# Mutations in a nanobody against a cyanobacterial LuxR-type protein

The starting design is a 126-residue nanobody that sits with its CDR3 across a largely hydrophobic patch of an HTH luxR-type domain-containing protein from Cyanophyceae, with CDR2 at the rim. All structures and rankings here are computed predictions, and none has been checked by experiment.

Target sequence: MLILTKREAEVLFWIAKDKSNAGIAKVLGCSEGTIRKHLKPLYEKLGVQTRTGAVMVTLTKLGLLIR

Starting nanobody: QVQLVESGGGLVQAGGSLRLSCAVSGRTSSIRAVGWFRQAPGKEREFVATIIWSTGFALYADSVKGRFTISRDTAKNMVFLQMNSLKIEDTALYYCAVNQDPNPFAPLVIDAYDYWGQGTQVTVSS

Predicted structure:
């Protein structure tokens, strides 16, 4: 059911490393606006409102958090 | 380079069981996940199940939870899909695929599965 794009997985990785949208944009070689464009559909598919929520839900799904 | 060979497909009546096998060979030291996918005629390829290689943690599509079980044998580089309580809608060509992407979220990314087998046909009849 839950499927990520490659870019969504990259963005989530750097969010988990505590990078800002600007920091992620620099690492990935794109604009901050491009990062925001990736985040909106990601939040919708994960059913979350925040970047912390996005990381926590996804890590839970992968069995990488204590449940 | 990684090679995958599926086996165990066939014709089975609804309610029956099959066990699929996937042999992974070649450069296997970087395996992060091995997954099963399926494609019915005229439909998009869909995720079925994946197993995280290091931990054995399994992820399932909602449509197969409770009926299918993925498992692995790390010594033999083999992955299995036990399919129970088969339904007509499970009819498809079943593929195994290897994910070597070190990103911890990559097991959820179809495009991160870089090596695919040729597939084994599962046909469920009434």
């Amino acid at each position: 059911m839950l499927i990520l794009t490659k870019r969504e997985a990259e963005v989530l990785f750097w969010i988990a490393k505590d990078k800002s949208n600007a920091g992620i944009a620099k690492v990935l070689g794109c604009s901050e606006g491009t990062i925001r464009k990736h985040l909106k559909p990601l939040y919708e598919k994960l059913g979350v409102q925040t970047r912390t929520g996005a990381v926590m839900v996804t890590l839970t799904k992968l069995g990488l958090l204590i449940r | 380079q990684v090679q995958l060979v599926e086996s165990g497909g066939g014709l089975v009546q609804a309610g029956g069981s099959l066990r699929l096998s996937c042999a992974v060979s070649g450069r296997t030291s970087s395996i992060r996940a091995v997954g099963w996918f399926r494609q019915a005629p005229g439909k998009e390829r869909e995720f079925v199940a994946t197993i995280i290689w290091s931990t054995g943690f399994a992820l399932y599509a909602d449509s197969v939870k409770g009926r299918f079980t993925i498992s692995r044998d790390t010594a033999k580089n083999m992955v299995f899909l036990q399919m129970n309580s088969l339904k007509i809608e499970d009819t498809a060509l079943y593929y195994c695929a290897v994910n070597q992407d070190p990103n911890p979220f990559a097991p959820l990314v179809i495009d991160a599965y870089d090596y695919w087998g040729q597939g084994t046909q599962v046909t469920v009849s009434s």

Numbering is sequential along each chain and follows no antibody scheme. In CDR3, F105 lies among the target's helical residues A9, L12, F13, T58 and L59. Binder N103 and P104 meet target F13, and N103 hydrogen-bonds to the backbone of target A9. Binder L108, V109 and I110 follow the target's N-terminal stretch, where L108 forms a main-chain hydrogen bond with target L4 and framework F47 touches target I3. Binder I52, F57, L59, P107 and L108 gather around target L62.

Each candidate is made from the running best, initially this design, and compared with it.

## F57Y + F105I

With F57Y + F105I, predicted affinity decreases sharply. The candidate cannot be placed reliably on the target, so its contacts are unknown. Tyrosine adds a hydroxyl to the ring that lay against target L62 and G63, while isoleucine removes the ring between the target's helices. Poorer filling of that pocket is a plausible cause, though the mutations are not separated.

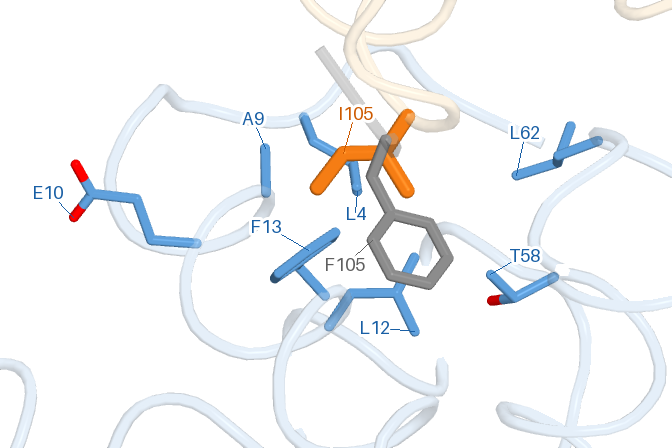
F105I, with the old side chain in gray, the new one in orange, and target residues including A9, L12, F13 and T58 in blue. These views use one predicted model apiece and draw its polar contacts as dashes; only those that persist from model to model count as bonds in the text.

## F57K + N103F + P107A + I110L

F57K + N103F + P107A + I110L ranks worse than the starting design, and the pose shifts. Binder F103 spreads over target K6, A9, E10 and F13 but cannot make asparagine's hydrogen bond. Binder K57 moves to target L64, A107 lets go of target L62, and L110 only grazes target I3 and L4. New contacts, including a salt bridge from binder D101 to target K6, apparently fail to compensate.

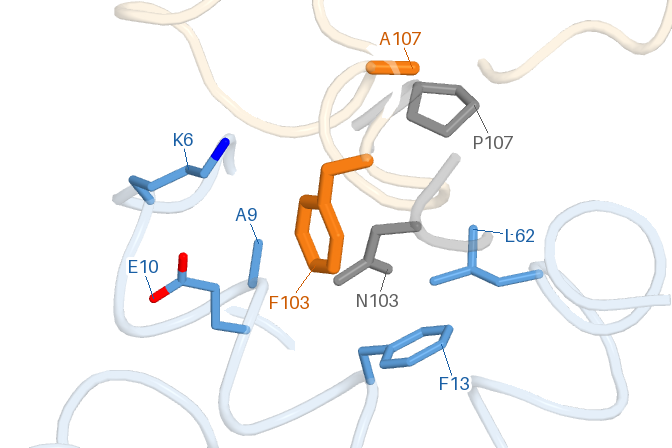
N103F and P107A with target K6, A9, E10, F13 and L62.

## F105Q + I110V

F105Q + I110V scores far below the running best and yields no dependable model of the complex. Glutamine would put a polar amide among mostly nonpolar side chains, where shedding its water is costly. That seems a likelier cause than trimming a carbon from binder I110 beside target I3.

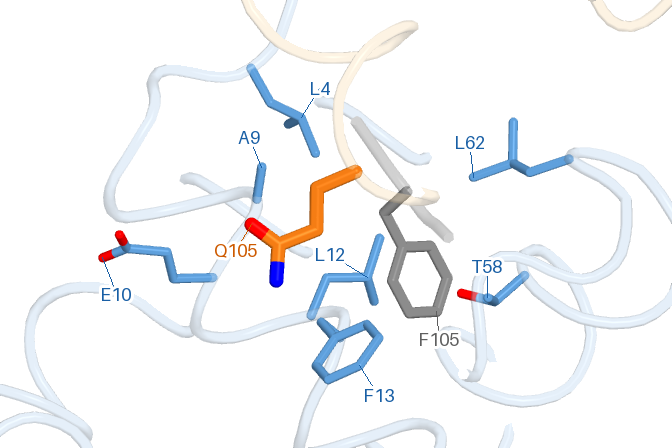
F105Q amid target A9, L12, F13, T58 and L62.

## F105Y

F105Y alone ranks far worse. The tyrosine keeps the phenylalanine's neighbors, target A9, L12, F13, T58 and L59, and also reaches L62, so lost contacts do not explain the drop. The only chemical difference is a hydroxyl, which suggests that this pocket has little room or no hydrogen-bond partner for it.

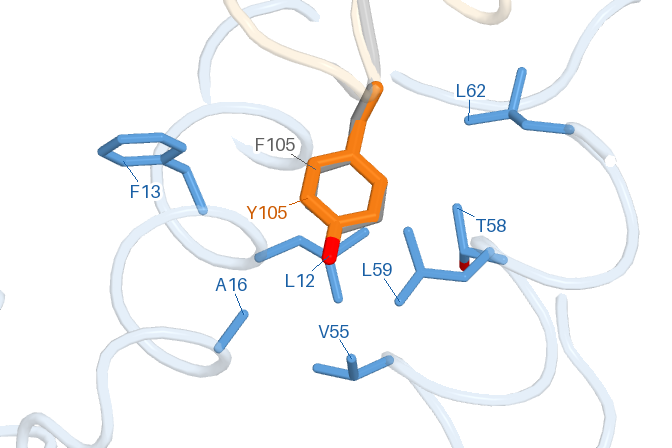
F105Y with the target's L12, F13, A16, V55, T58 and L59.

## T55V + Q100T

Predicted affinity increases with T55V + Q100T, which becomes the running best. In CDR2, T55 had no lasting contact, whereas valine, with a methyl in place of the hydroxyl, rests against target L64. Binder position 100 stays off the target, and framework F47 loses target I3. The new hydrophobic contact may explain the gain, but an indirect effect of Q100T is also possible.

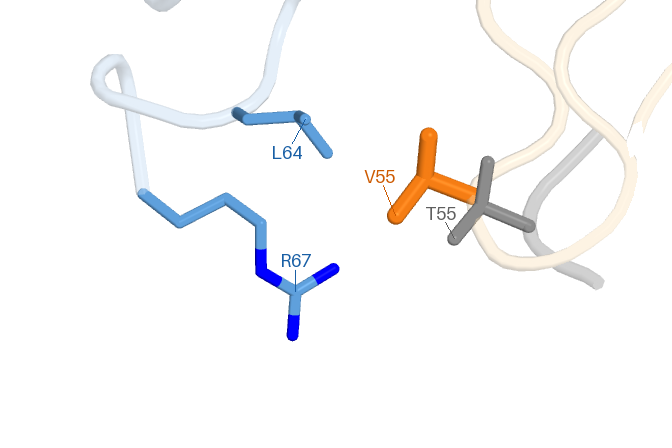
T55V beside target L64 and R67.

## A112L

A112L leaves predicted affinity about the same and is not kept. This CDR3 alanine only brushed target K6, and the longer leucine lies against it. Extra contact with a flexible lysine seems to be worth little here.

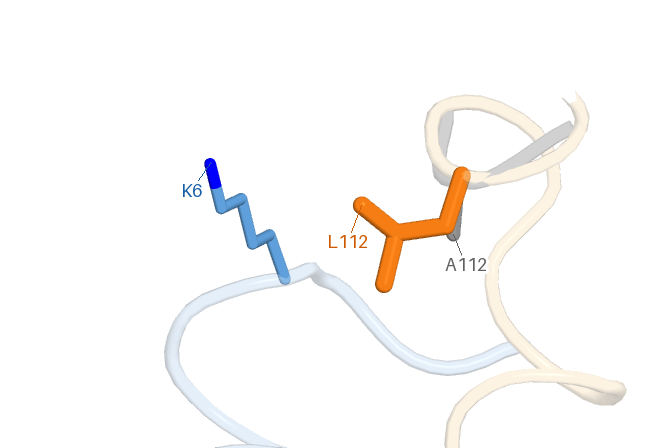
A112L next to target K6.

## I52F + F105I + L108E + V109T

I52F + F105I + L108E + V109T falls far below the running best, with no trustworthy placement. Besides enlarging a CDR2 residue and removing the pocket's ring, it puts a charge where binder L108 met target L2, L4 and L62, and a hydroxyl at neighboring position 109. Any of these could disturb the hydrophobic packing.

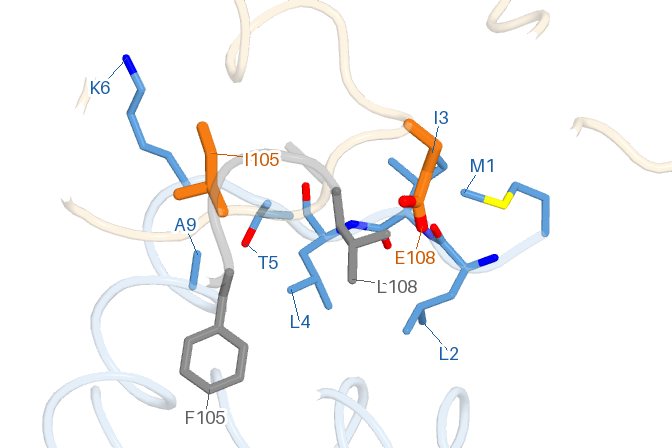
F105I and L108E laid onto the running best's pose, with target M1 through K6 and A9.

## V109R

The single mutation V109R causes a large decrease in predicted affinity. Valine fitted against target L4, T5 and K6, and with arginine no reliable complex emerges. The long, positive side chain may crowd this stretch, repel target K6, or both.

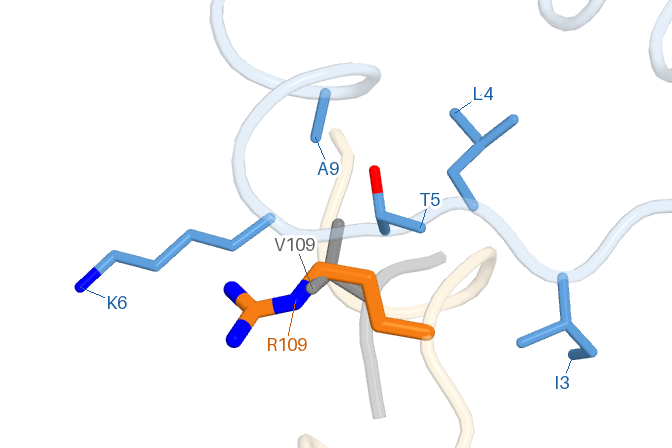
V109R with target I3, L4, T5, K6 and A9.

## L108F

L108F ranks far worse. The phenylalanine still meets target L2 and L4 and retains the main-chain hydrogen bond, but loses leucine's contact with target L62. Binder F57 also parts from target G63, and F105 from target L59. A rigid ring appears unable to bridge the target's two ends as leucine does.

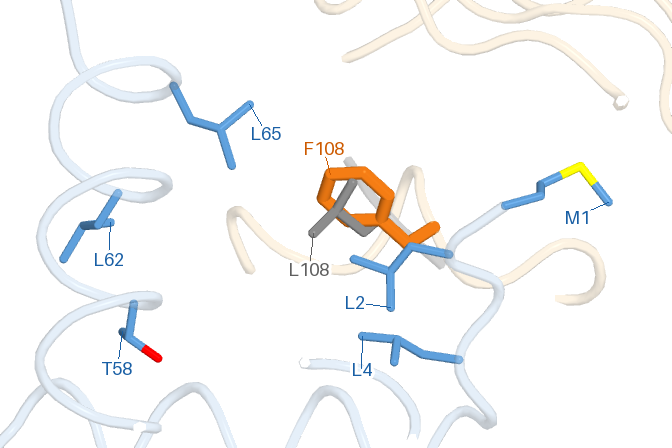
L108F among target L2, L4, T58 and L62.

## V55T + N103F + P104I + I110A

Predicted affinity decreases steeply for V55T + N103F + P104I + I110A, and its binding mode is unresolved. The mutations remove the valine on target L64, the amide bonded to target A9, the proline on target F13 and most of the side chain on target I3. Losing both amide and proline could loosen CDR3, though no single cause can be assigned.

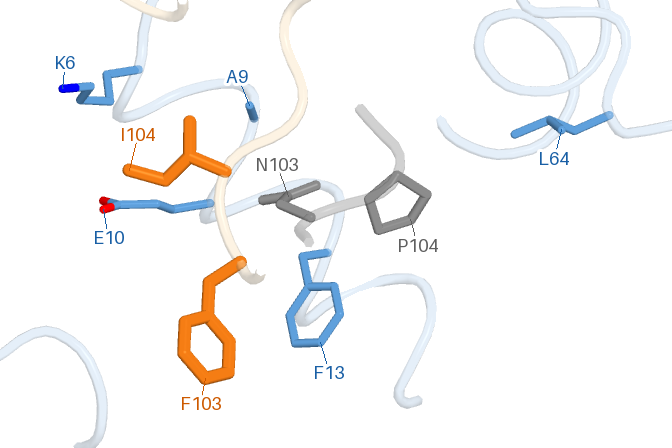
N103F and P104I overlaid on the running best's pose, with target K6, A9, E10, F13 and L64.

## F57N

F57N scores above the running best and is carried forward with T55V + Q100T. Asparagine keeps the ring's contacts with target L62 and G63 and adds a hydrogen bond to the backbone of target K61. Binder I52 also settles onto target L62. Backbone carbonyls at a helix end are often free to accept hydrogen bonds, which may be why a small amide suits this spot.

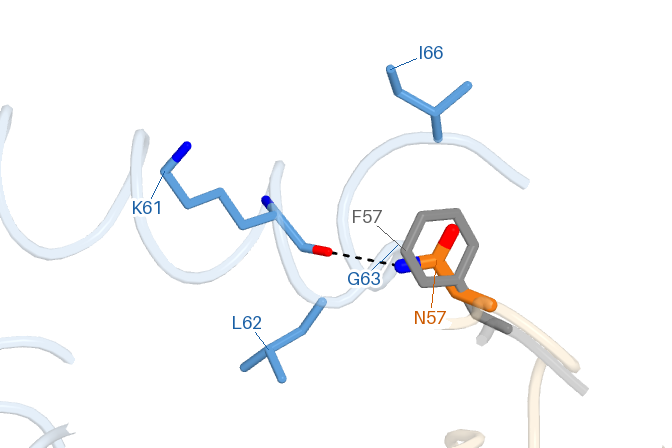
F57N beside target K61, L62 and G63.

## F105M + L108P

F105M + L108P ranks far worse, and no credible pose is found. Methionine is hydrophobic but lacks the flat ring that lay between the target's helices. Proline restricts the backbone and has no amide hydrogen, so it could disrupt the main-chain pairing of binder position 108 with target L4.

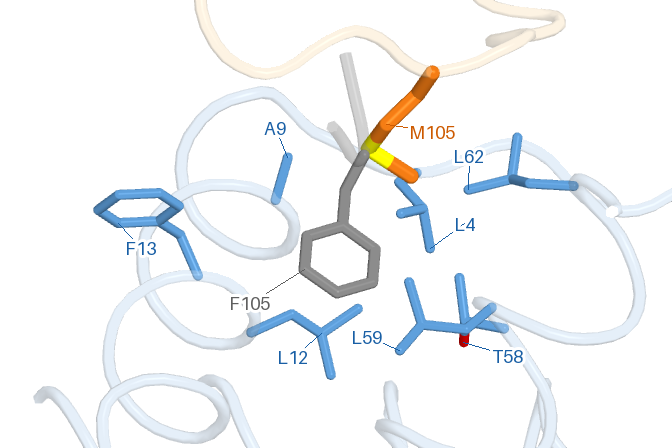
F105M placed on the running best's pose, among target A9, L12, F13, T58 and L59.

## I52F + P107F

A large decrease in predicted affinity follows I52F + P107F. Binder F107 contacts target L62 more fully than proline did, but F52 leaves that residue and only skims target L64. Binder V55 loses target L64, and N57 loses both target G63 and its hydrogen bond to K61. Two added rings probably crowd CDR2 away from the rim.

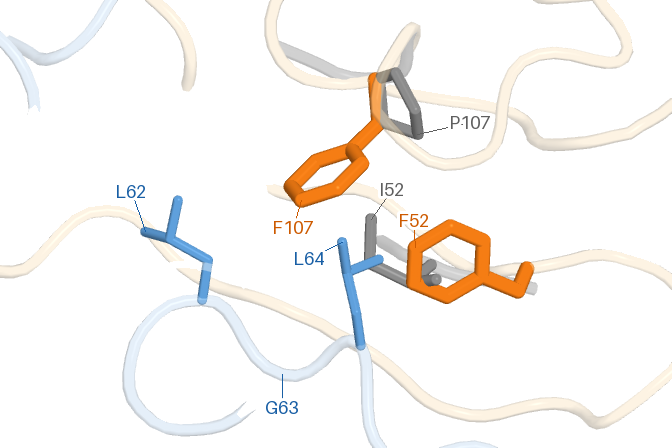
I52F and P107F around target L62, G63 and L64.

## I110A

I110A scores about level with the running best and is not adopted. Isoleucine lay on target I3, whereas alanine meets target L2, as do framework F37 and F47. Binder L108 gives up target L2, and binder D62 loses a hydrogen bond to target M1. The target's N-terminus seems able to rearrange around a smaller residue.

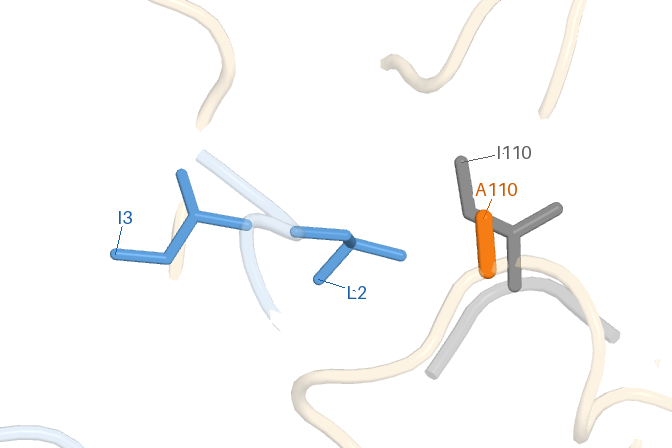
I110A with target L2 and I3.

## V55T + L108I

V55T + L108I scores far below the running best. Binder T55 trades target L64 for G63 and a hydrogen bond to the L62 backbone. Binder I108 stays paired with target L4 but loses L2 and L62, while N103 detaches from target A9 and F13. Isoleucine branches closer to the backbone than leucine and may fit poorly, although V55T could contribute.

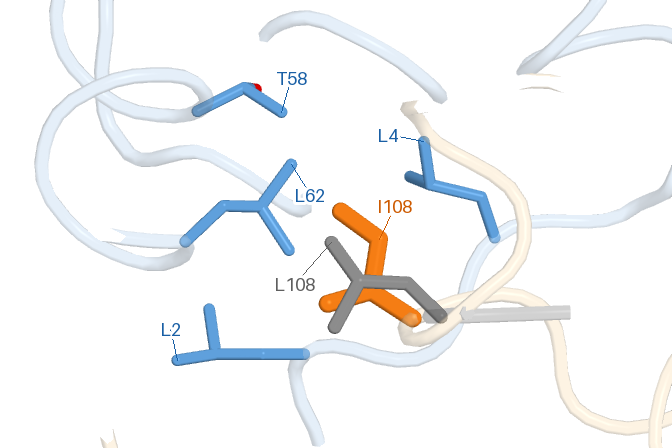
L108I among target L2, L4, T58 and L62.

## V55A + L108Y

The pair V55A + L108Y ranks far worse. Alanine gives up target L64 and scarcely reaches L62. Tyrosine, like phenylalanine at binder position 108, keeps target L2, L4 and the main-chain bond but misses L62, and binder N57 loses target G63. This again suggests that a ring has an unsuitable shape here.

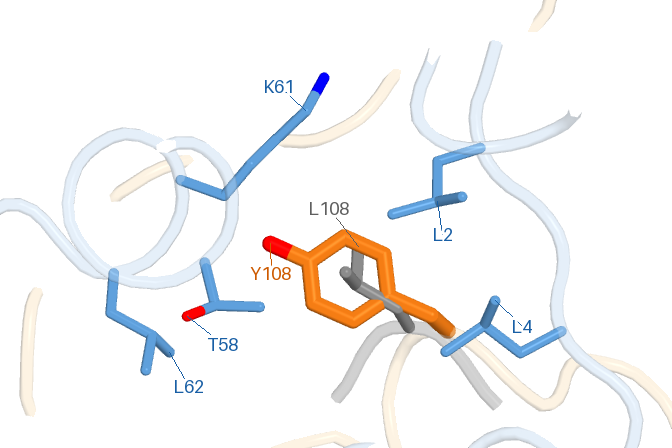
L108Y with target L2, L4, T58, K61 and L62.

## F105L + V109T

For F105L + V109T, predicted affinity decreases greatly, and the complex cannot be modelled with confidence. Leucine would probably underfill the phenylalanine's pocket, while threonine keeps valine's shape but adds polarity beside target L4, T5 and K6. Their separate effects are unknown.

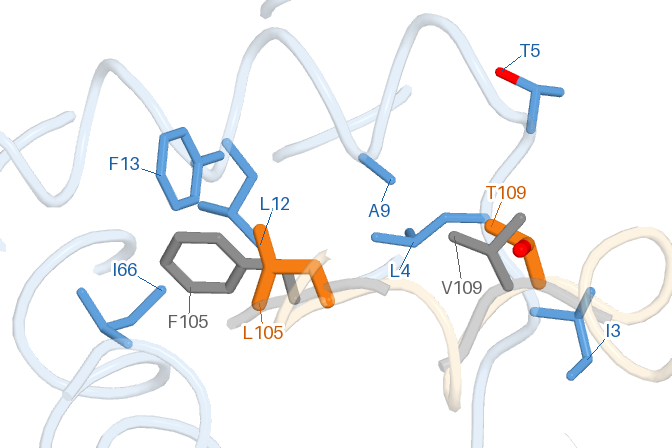
F105L and V109T with target L4, T5, A9, L12 and F13.

## N57K + P104F

N57K + P104F ranks about the same, so the running best stands. Lysine stays on target L62 and G63 without the hydrogen bond to K61. Binder F104 extends beyond proline's contact with target F13 to A16, L59 and L64. The wider hydrophobic contact may offset the lost bond, or both changes may matter little.

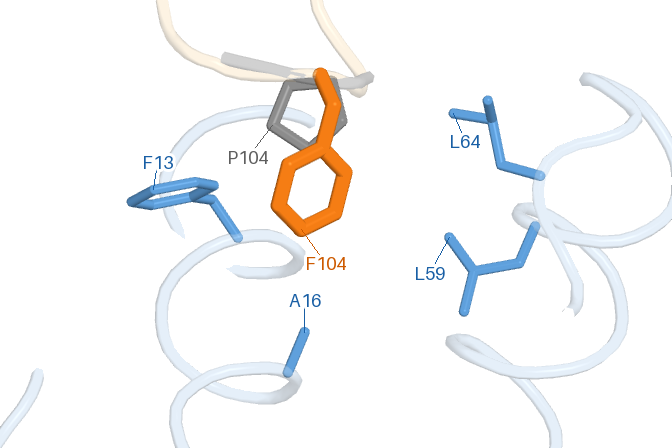
P104F against target F13, A16, L59 and L64.

## R32N + I52V + D101S + P107V

R32N + I52V + D101S + P107V ranks better and becomes the running best. Binder V107 sits against target L62, which proline only grazed, and the smaller V52 keeps its own contact there. Binder N57 gains a hydrogen bond to the target L62 backbone, while binder D62 loses its bond to target M1. Binder positions 32 and 101 make no stable contact before or after. A closer fit around target L62 is a reasonable explanation, but no mutation is isolated.

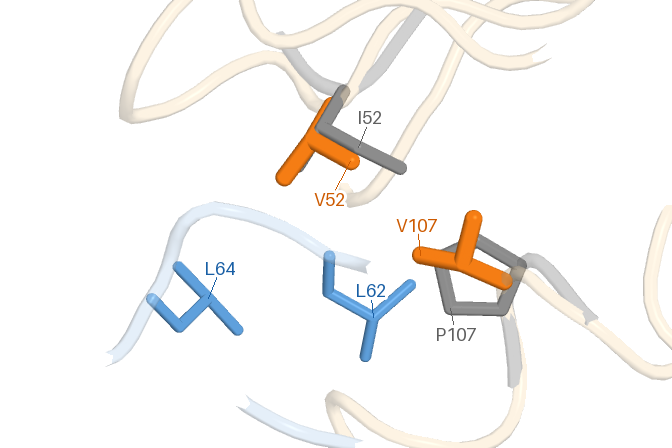
I52V and P107V near target L62 and L64.

## R32N + I52V + T55V + F57N + Q100T + D101S + P107V

The best design overall carries these seven mutations and scores far above the starting nanobody, with a confidently predicted interface.

Final sequence: QVQLVESGGGLVQAGGSLRLSCAVSGRTSSINAVGWFRQAPGKEREFVATIVWSVGNALYADSVKGRFTISRDTAKNMVFLQMNSLKIEDTALYYCAVNTSPNPFAVLVIDAYDYWGQGTQVTVSS

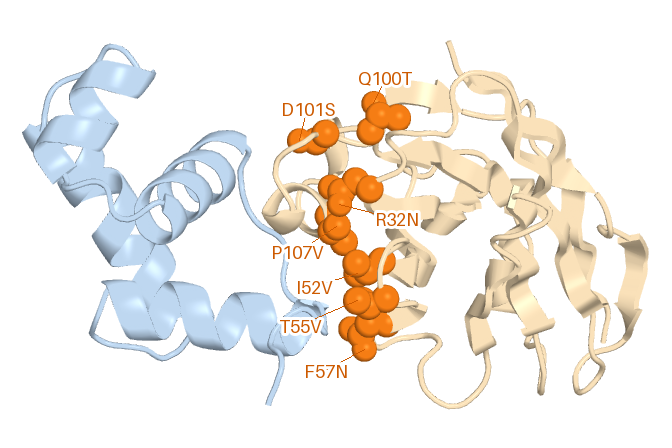
The whole final complex, with the target in pale blue, the binder in pale orange and the side chains that differ from the start as orange spheres.

## What the predictions favor against this target

The predictions favor a hydrophobic CDR3 core with precise shapes. Binder position 105 calls for phenylalanine between the target's helices, 108 for leucine bridging target L2, L4 and L62 while its backbone pairs with L4, and 109 for a compact valine. Every candidate that alters one of these ranks far worse, and single mutations specifically argue against a hydroxyl on the ring at 105, phenylalanine at 108 and arginine at 109. Binder N103 also seems worth keeping for its bond to target A9, though it is changed only in combination.

The predicted gains accompany changes at the rim, around target K61 to L64. The clearest preference is for asparagine at binder position 57, where it can bond to the target backbone. Valines at 52, 55 and 107 are supported as parts of combinations, while paired aromatic rings at 52 and 107 are best avoided. Binder positions 110 and 112, and perhaps 104, tolerate a change of size without benefit, so added contact alone does not promise higher predicted affinity.